Swaps in a minibinder against an OmpH family protein

The target is an OmpH family outer membrane protein from Bacteroidota.

Target sequence: MKYYNEKIILSLIIIASSAVAFSQTNTEDVDMIQAAFGKEKKALMSEYVKLDADKKDAFWNLYDQYETERKELGKKRIALINKYAENYTSMDDAKTTELIKEMSKISSDYEKLMSSYFAKLSKAAGAKPAAQFYQMEAYLLSVIRVEIMNNIPFIGELDY

Starting binder: MSELFKVMSAFSGESKEEIEKKEEETKDAYKDFLSKVRDLKESEDEDLLSSSGGFPAQKTYDIMRDFLLNNGLLDEKQARSFILAVIY

Backbone model:
């Protein structure tokens, strides 16, 4: 446990660019940042998860697959927030309904992904290391969701 | 314009032209920043687990935060939101 505003200061995901889908841009800096983060995260995860030596390869291979899929969900969340930001001043009932439906699906997909990999990791390496993975990932997602809500206006909040 | 700065505009609320100007004005600091990220990406696992880290990825977060705040690119709240959006 560390001293930073208590627990975890891993704050906030909100988001980045949706226009990427239609523009040629140099993404090398973001890719390199994400690679550095992923390496640092994996090193910390490996410190916390307790594994039998003969199960390390299977576990970390599945973890790497999980990380690939998690990054794809992150991209979808980024795209959604940019879509919201582009339409903020023109939100009608249809756009509002679509936004909430997409947000709900992303949230559901994150939970399904974590549960799926808990099952795979449990089968490959045992329930305790799989639970350590799941609890850490679920905790991170919860912290990030709270920080997102602290920094994104609620629907209608800026209508004044 | 680099992807990082393009993404940054969604958090700062500044126009494309304003962000392009800031990118040019900070290009030396940006190169230094990328060098630090590259060093972290290429570092050994023991170095990644040094006591300066929090959970998770504190080193990556701190490098980004220092670049953004020291160069006046985002305020503290904006930087926090931006960094988390980019890294996770």
């Amino acid at each position: 446990m560390k001293y930073y505003n208590e627990k975890i200061i891993l704050s906030l995901i909100i988001i980045a660019s949706s226009a990427v889908a239609f523009s040629q841009t140099n993404t090398e800096d973001v890719d390199m940042i994400q690679a550095a983060f992923g390496k640092e995260k994996k090193a910390l995860m490996s410190e916390y998860v307790k594994l039998d030596a003969d199960k390390k390869d299977a576990f970390w291979n599945l973890y790497d697959q999980y990380e690939t899929e998690r990054k794809e969900l992150g991209k979808k969340r980024i795209a959604l927030i940019n879509k919201y930001a582009e339409n903020y001043t023109s939100m009608d009932d249809a756009k509002t309904t679509e936004l909430i439906k997409e947000m709900s699906k992303i949230s559901s997909d994150y939970e399904k992904l974590m549960s799926s990999y808990f099952a795979k990791l449990s089968k490959a390496a045992g329930a305790k290391p799989a639970a350590q993975f799941y609890q850490m990932e679920a905790y991170l997602l919860s912290v990030i969701r709270v920080e997102i809500m602290n920094n994104i206006p609620f629907i209608g909040e800026l209508d004044y | 314009m680099s992807e990082l700065f393009k993404v940054m505009s969604a958090f700062s609320g500044e126009s494309k032209e304003e962000i392009e100007k800031k990118e040019e004005e900070t290009k030396d600091a940006y190169k230094d920043f990328l060098s630090k990220v590259r060093d972290l990406k290429e570092s050994e696992d023991e170095d990644l687990l040094s006591s300066s880290g929090g959970f998770p990825a504190q080193k990556t977060y701190d490098i980004m935060r220092d670049f953004l705040l020291n160069n006046g690119l985002l305020d503290e709240k904006q930087a926090r939101s931006f960094i988390l959006a980019v890294i996770y």

All structures and binding effects here are computed rather than measured, and they may be mistaken.

Binder Ala57 lies against target Phe37 and Glu40, while binder Leu84 has no steady partner. What's the likely effect of A57F/L84K?

Result: Likely no real change, so the starting design remains the running best. Phe57 adds target Lys41, Leu44 and Leu140, and Lys84 reaches target Ile144 and Glu147. But the binder shifts and its Phe55 and Pro56 leave Leu140, so gains and losses may cancel.

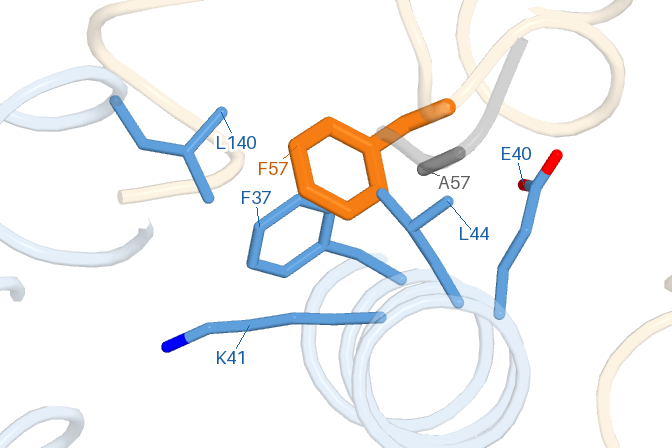
A57F near target Phe37, Leu44 and Leu140, with the old side chain gray, the new one orange and target residues blue. Here and below, any dashes link polar atoms that lie close in one sampled model; the text follows the consensus of the predictions, so the two can differ.

Binder Lys6 grazes target Thr25, and binder Ile87 rests on target Phe37. Is K6R/I87M predicted to be a poorer binder than the running best?

Result: No, it is predicted to bind better and becomes the running best. Arg6 forms a salt bridge with target Glu86, and Met87 stays on Phe37. The charge pair or methionine's more flexible fit could be responsible.

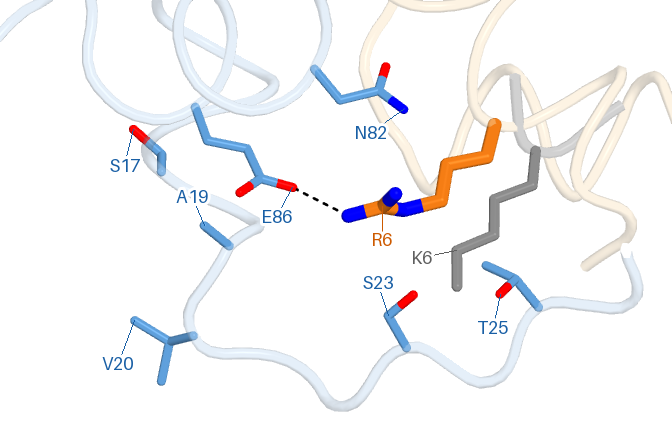
K6R with target Thr25, Asn82 and Glu86.

Binder Ser9 has no lasting contact. Binder Tyr88 sits among target Phe37, Arg70, Tyr110, Leu140 and Ile144, hydrogen bonding to target Glu137 and, through its backbone, to Arg70. Does S9L/Y88D improve predicted binding?

Result: No, modelled binding is worse. Leu9 finds no partner. Asp88 forms salt bridges with target Arg70 and Arg77 but loses the Glu137 bond and most of the packing, and the binder shifts. Charge pairing seems a poor substitute for the ring.

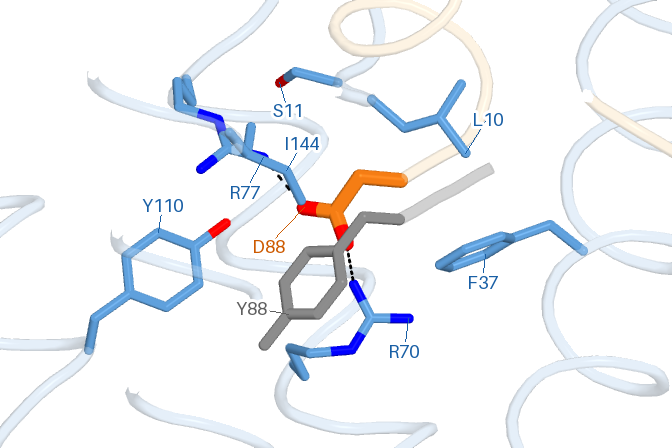
Y88D with target Phe37, Arg70, Arg77 and Ile144.

Binder Ala57 touches target Phe37 and Glu40, and binder Lys77 skims target Asn150 and Asn151. Is A57H/K77L predicted to improve on the running best?

Result: No, it is roughly equal and is not kept. His57 has no steady contact, and Leu77 only brushes Asn151, suggesting that neither original side chain contributes much.

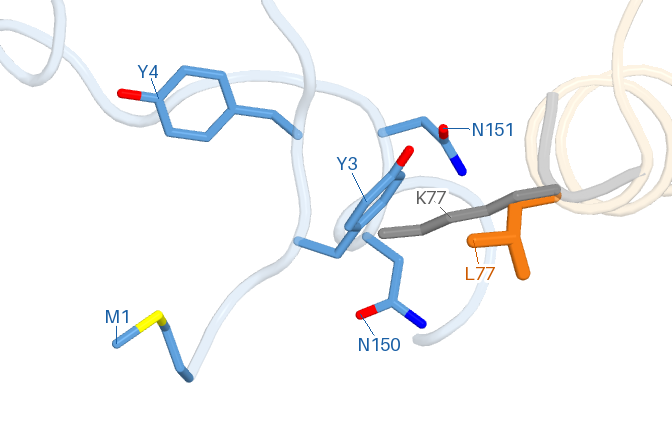
K77L with target Asn150 and Asn151.

Binder Arg6 pairs with target Glu86. Binder Ser81, in the fourth helix, hydrogen bonds to the backbone of target Glu147 and touches target Asn151. What's the likely effect of R6K/S81A?

Result: Likely a gain in binding, making this the running best. Lys6 rests on target Asn82 without the salt bridge, and Ala81 fits against Glu147 and Asn151. Alanine may suit this helical contact better. Position 6 is back to its starting residue, so the Arg6 bridge appears dispensable.

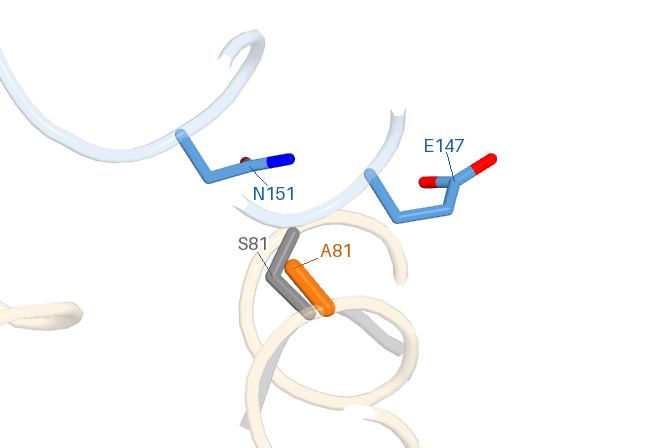
S81A with target Glu147 and Asn151.

Binder Lys41 lies on target Ala35 and Ala36, with a backbone bond to target Lys39. Pro56, in a binder loop, touches target Lys41, Leu44 and Leu140. Is K41E/P56L expected to bind more poorly than the running best?

Result: Yes, it is a poorer binder in the prediction. Glu41 keeps the old contacts, while Leu56 retains only Leu140. Binder Ala81 also loses target Glu147, and binder Ala85 its backbone bond to target Arg77. These changes don't reveal which swap is responsible.

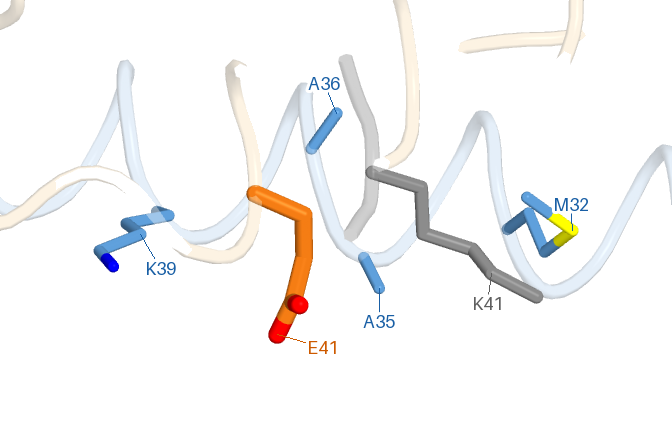
K41E with target Ala35, Ala36 and Lys39.

Binder Glu3 touches target Thr27 and Val30, hydrogen bonds to target Asn82 and pairs backbones with target Asn26. Binder Ala10 barely reaches target Ile81, Ala85 and Ile152. Does E3L/A10E raise predicted binding?

Result: No, predicted binding is far worse. Leu3 gains target Ile78 but forfeits the Asn82 bond, and Glu10 presses on the three nonpolar residues that alanine only approached. A charge on that oily surface is plausibly costly, as is the missing bond.

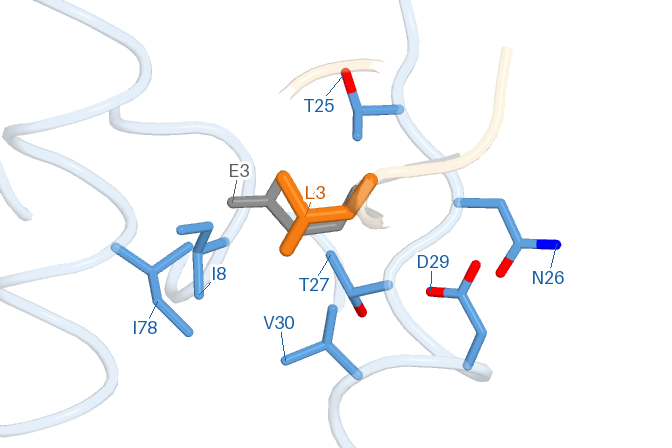
E3L with target Asn26, Thr27, Val30 and Ile78.

Binder Leu40, in the second helix, rests on target Ala36, and binder Ser50 grazes target Glu40 and Leu44. Is L40M/S50N a predicted improvement on the running best?

Result: No, a step backward. Met40 lies against Glu40 instead, and Asn50 has no stable contact. Leucine may fit the small nonpolar Ala36 better, though the contacts explain little.

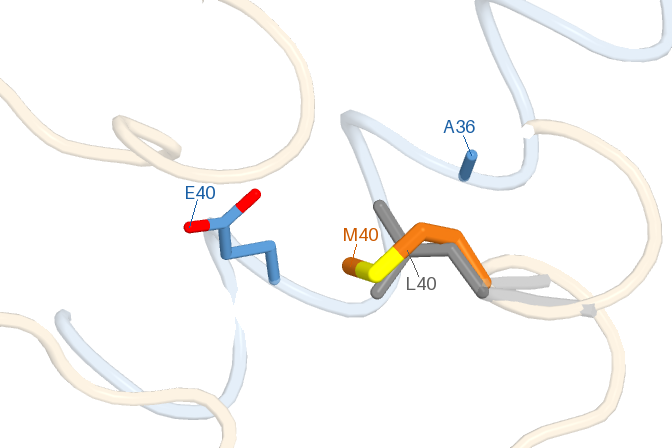
L40M with target Ala36 and Glu40, the old binder laid onto the new pose.

Binder Leu40 meets target Ala36, while binder Tyr88 packs on target Phe37, Arg70, Leu140 and Ile144 and bonds to target Glu137. What's the likely effect of L40V/Y88D?

Result: Likely a large loss in binding. The shorter Val40 hardly reaches the target. Asp88 pairs with target Arg77 but gives up Phe37, Leu140 and Glu137. Thinner packing at both sites probably contributes.

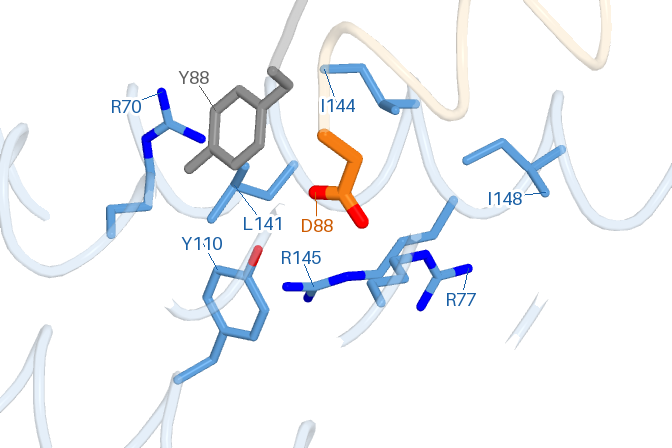
Y88D with target Arg70, Arg77 and Ile144.

Binder Tyr30 touches and hydrogen bonds to target Asp29, and binder Tyr88 occupies its site between target Phe37, Leu140 and Glu137. Is Y30R/Y88V predicted to be a poorer binder than the running best?

Result: Yes, it is expected to bind less well. Arg30 makes a salt bridge with Asp29. Val88 keeps target Phe37 and Ile144 but misses Leu140 and Glu137, suggesting that a small nonpolar side chain cannot fill tyrosine's role.

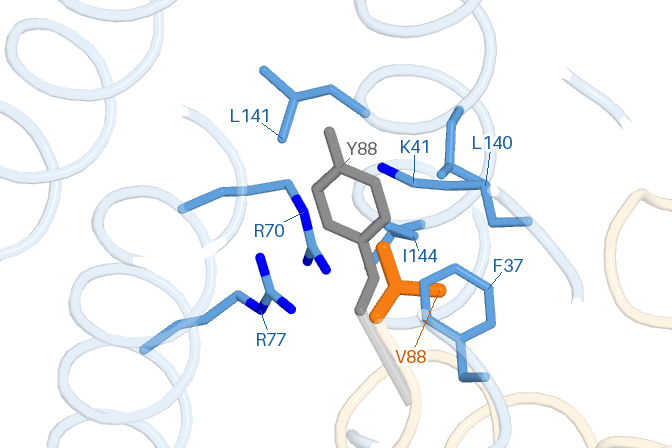
Y88V with target Phe37, Arg70, Leu140 and Ile144.

Binder Phe55 reaches from its loop to target Phe37, Leu140 and Ile144. Binder Ala85 touches target Ile148 and makes a backbone bond to target Arg77. Does F55Y/A85G strengthen modelled binding?

Result: No, it is predicted to bind much worse. The binder shifts, Tyr55 has no steady contact, and Gly85 keeps only the backbone bond. The added hydroxyl may suit the nonpolar patch poorly, while glycine removes a methyl group and may loosen the helix.

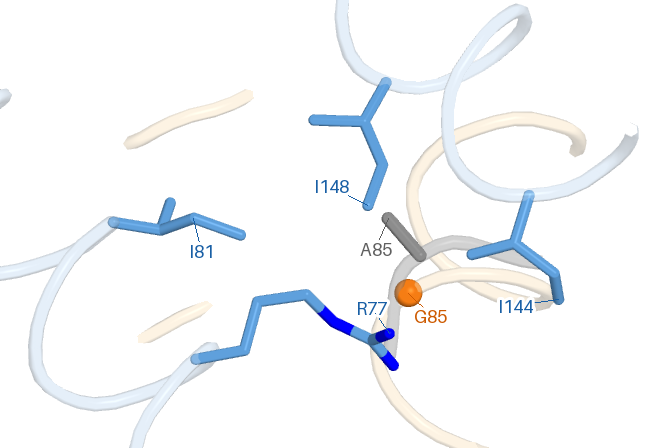
A85G with target Arg77, Ile144 and Ile148.

Binder Pro56 touches target Lys41, Leu44 and Leu140. Binder Val86 lies on target Val30 and Ile33, with a backbone bond to target Gln34. Is P56D/V86I predicted to improve on the running best?

Result: No, it is about level and is not carried forward. Ile86 reproduces valine's contacts, while Asp56 makes no lasting ones. Proline's packing appears expendable, unless the larger isoleucine compensates.

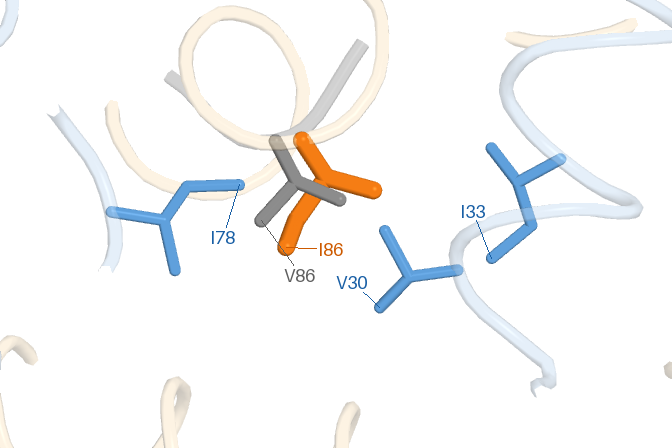
V86I with target Val30, Ile33 and Ile78.

Binder Lys77 touches target Asn151, and binder Tyr88 combines ring packing with its bond to target Glu137. What's the likely effect of K77A/Y88F?

Result: Likely a large loss in binding. Ala77 scarcely meets Asn151. Phe88 still packs on target Phe37, Leu140 and Ile144 but cannot bond to Glu137, and binder Ala81 and Ala85 lose contacts too. Since a mutant replacing Lys77 was tolerated earlier, the missing hydroxyl is the stronger suspect.

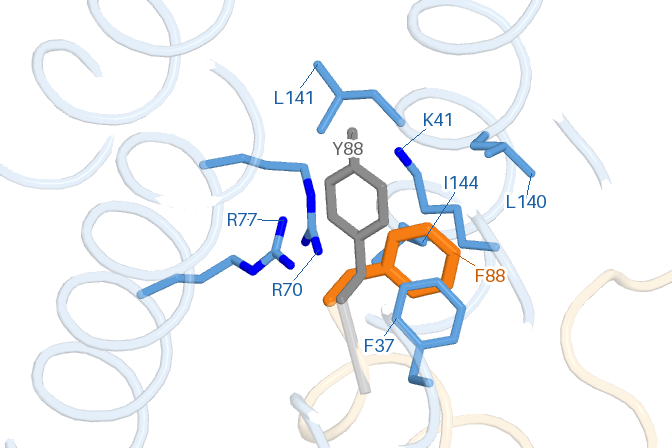
Y88F with target Phe37, Arg70, Leu140 and Ile144.

Binder Tyr30 bonds to target Asp29, and binder Tyr88 bonds to target Glu137 beside target Arg70. Is Y30H/Y88K expected to bind more poorly than the running best?

Result: Yes, far more poorly in the prediction. The mutant has no reliable modelled position on the target, so its contacts cannot be read. Lysine may be unwelcome near the target's arginines, but His30 could share the blame.

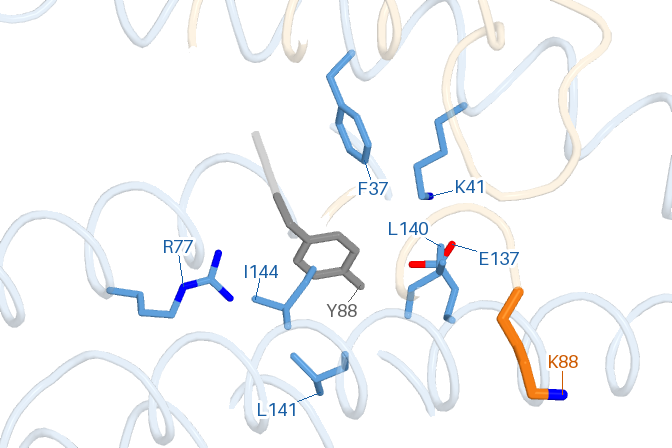
Y88K with target Phe37, Arg77 and Glu137, the mutant laid onto the earlier design's pose.

Binder Phe11, in the first helix, lies on target Asn151 and Ile152. Binder Lys59 touches target Glu40 and bonds to it through the backbone. Does F11T/K59N improve predicted binding?

Result: No, computed binding drops sharply. Asn59 holds Glu40 and adds a hydrogen bond, but the binder shifts. Thr11 now meets target Ile13 and Ile14, and binder Ser2 and Glu3 lose their bonds to target Asp29 and Asn26. The large ring may have helped seat the first helix.

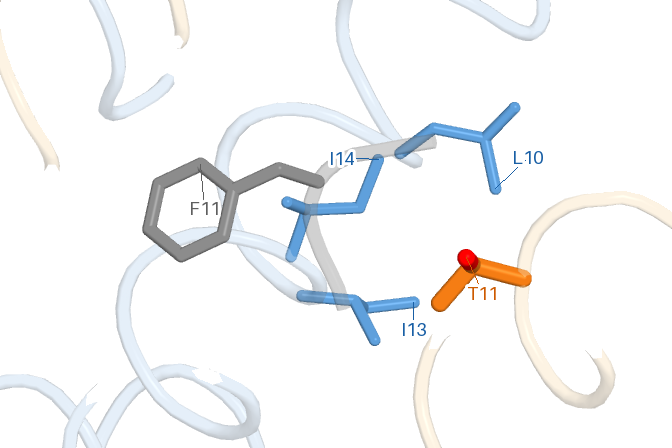
F11T with target Leu10, Ile13 and Ile14, the old binder laid onto the new pose.

Binder Pro56 touches target Lys41, Leu44 and Leu140, and neighbouring Ala57 touches target Phe37 and Glu40. Is P56L/A57E predicted to improve on the running best?

Result: Yes, an improvement, and it becomes the running best. Leu56 packs on Phe37 and Leu140, Glu57 has no steady contact, and binder Phe55 gains target Leu44 and Met136. The loop may settle better on this nonpolar patch. P56L was part of a worse mutant alongside K41E, so its effect may depend on its partner swap.

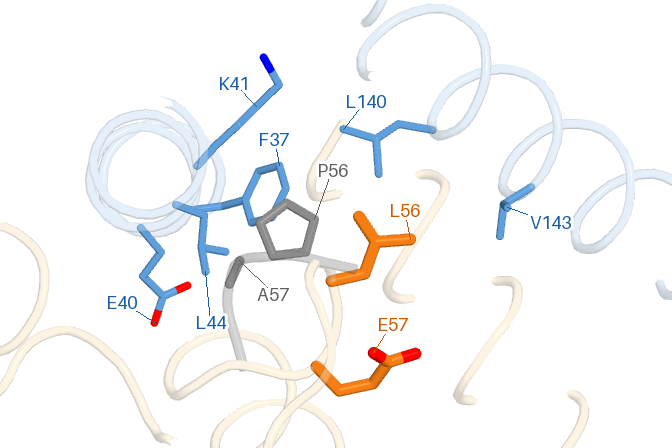
P56L/A57E with target Phe37, Glu40, Leu44 and Leu140.

That mutant is the best overall. It carries P56L/A57E/S81A/I87M and is predicted, with a confidently modelled interface, to bind far better than the starting design.

Final binder: MSELFKVMSAFSGESKEEIEKKEEETKDAYKDFLSKVRDLKESEDEDLLSSSGGFLEQKTYDIMRDFLLNNGLLDEKQARAFILAVMY

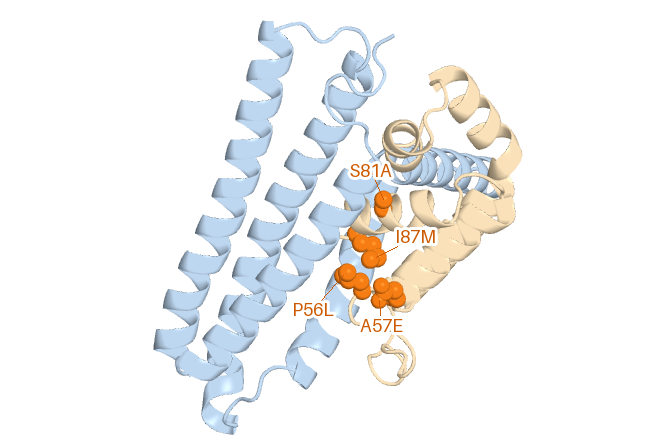
The whole final complex, with the target pale blue, the binder pale orange and side chains that differ from the start as orange spheres.

The predictions favor nonpolar cover for the target's helical surface: binder Phe55, Leu56 and Met87 around target Phe37, Leu44 and Leu140, binder Phe11 on target Ile81 and Ile152, and binder Leu4, Phe33, Val37, Met64 and Val86 on target Ile33. They favor small alanines at binder positions 81 and 85, facing target Glu147, Ile148 and Asn151, and leucine at binder position 40. Polar contacts persist from binder Ser2 and Tyr30 to target Asp29, binder Thr60 to target Glu40, and binder Arg80 to target Glu147.

The most consistent preference is for tyrosine at binder position 88, offering both a ring and a hydroxyl for target Glu137. Every mutant replacing it fares worse, although each also carries another swap. Binder position 57 accepts varied side chains. The predictions discourage trading aromatic packing for salt bridges, shrinking binder Phe11 or Ala85, and adding polar groups at binder positions 10 and 55, which face nonpolar parts of the target.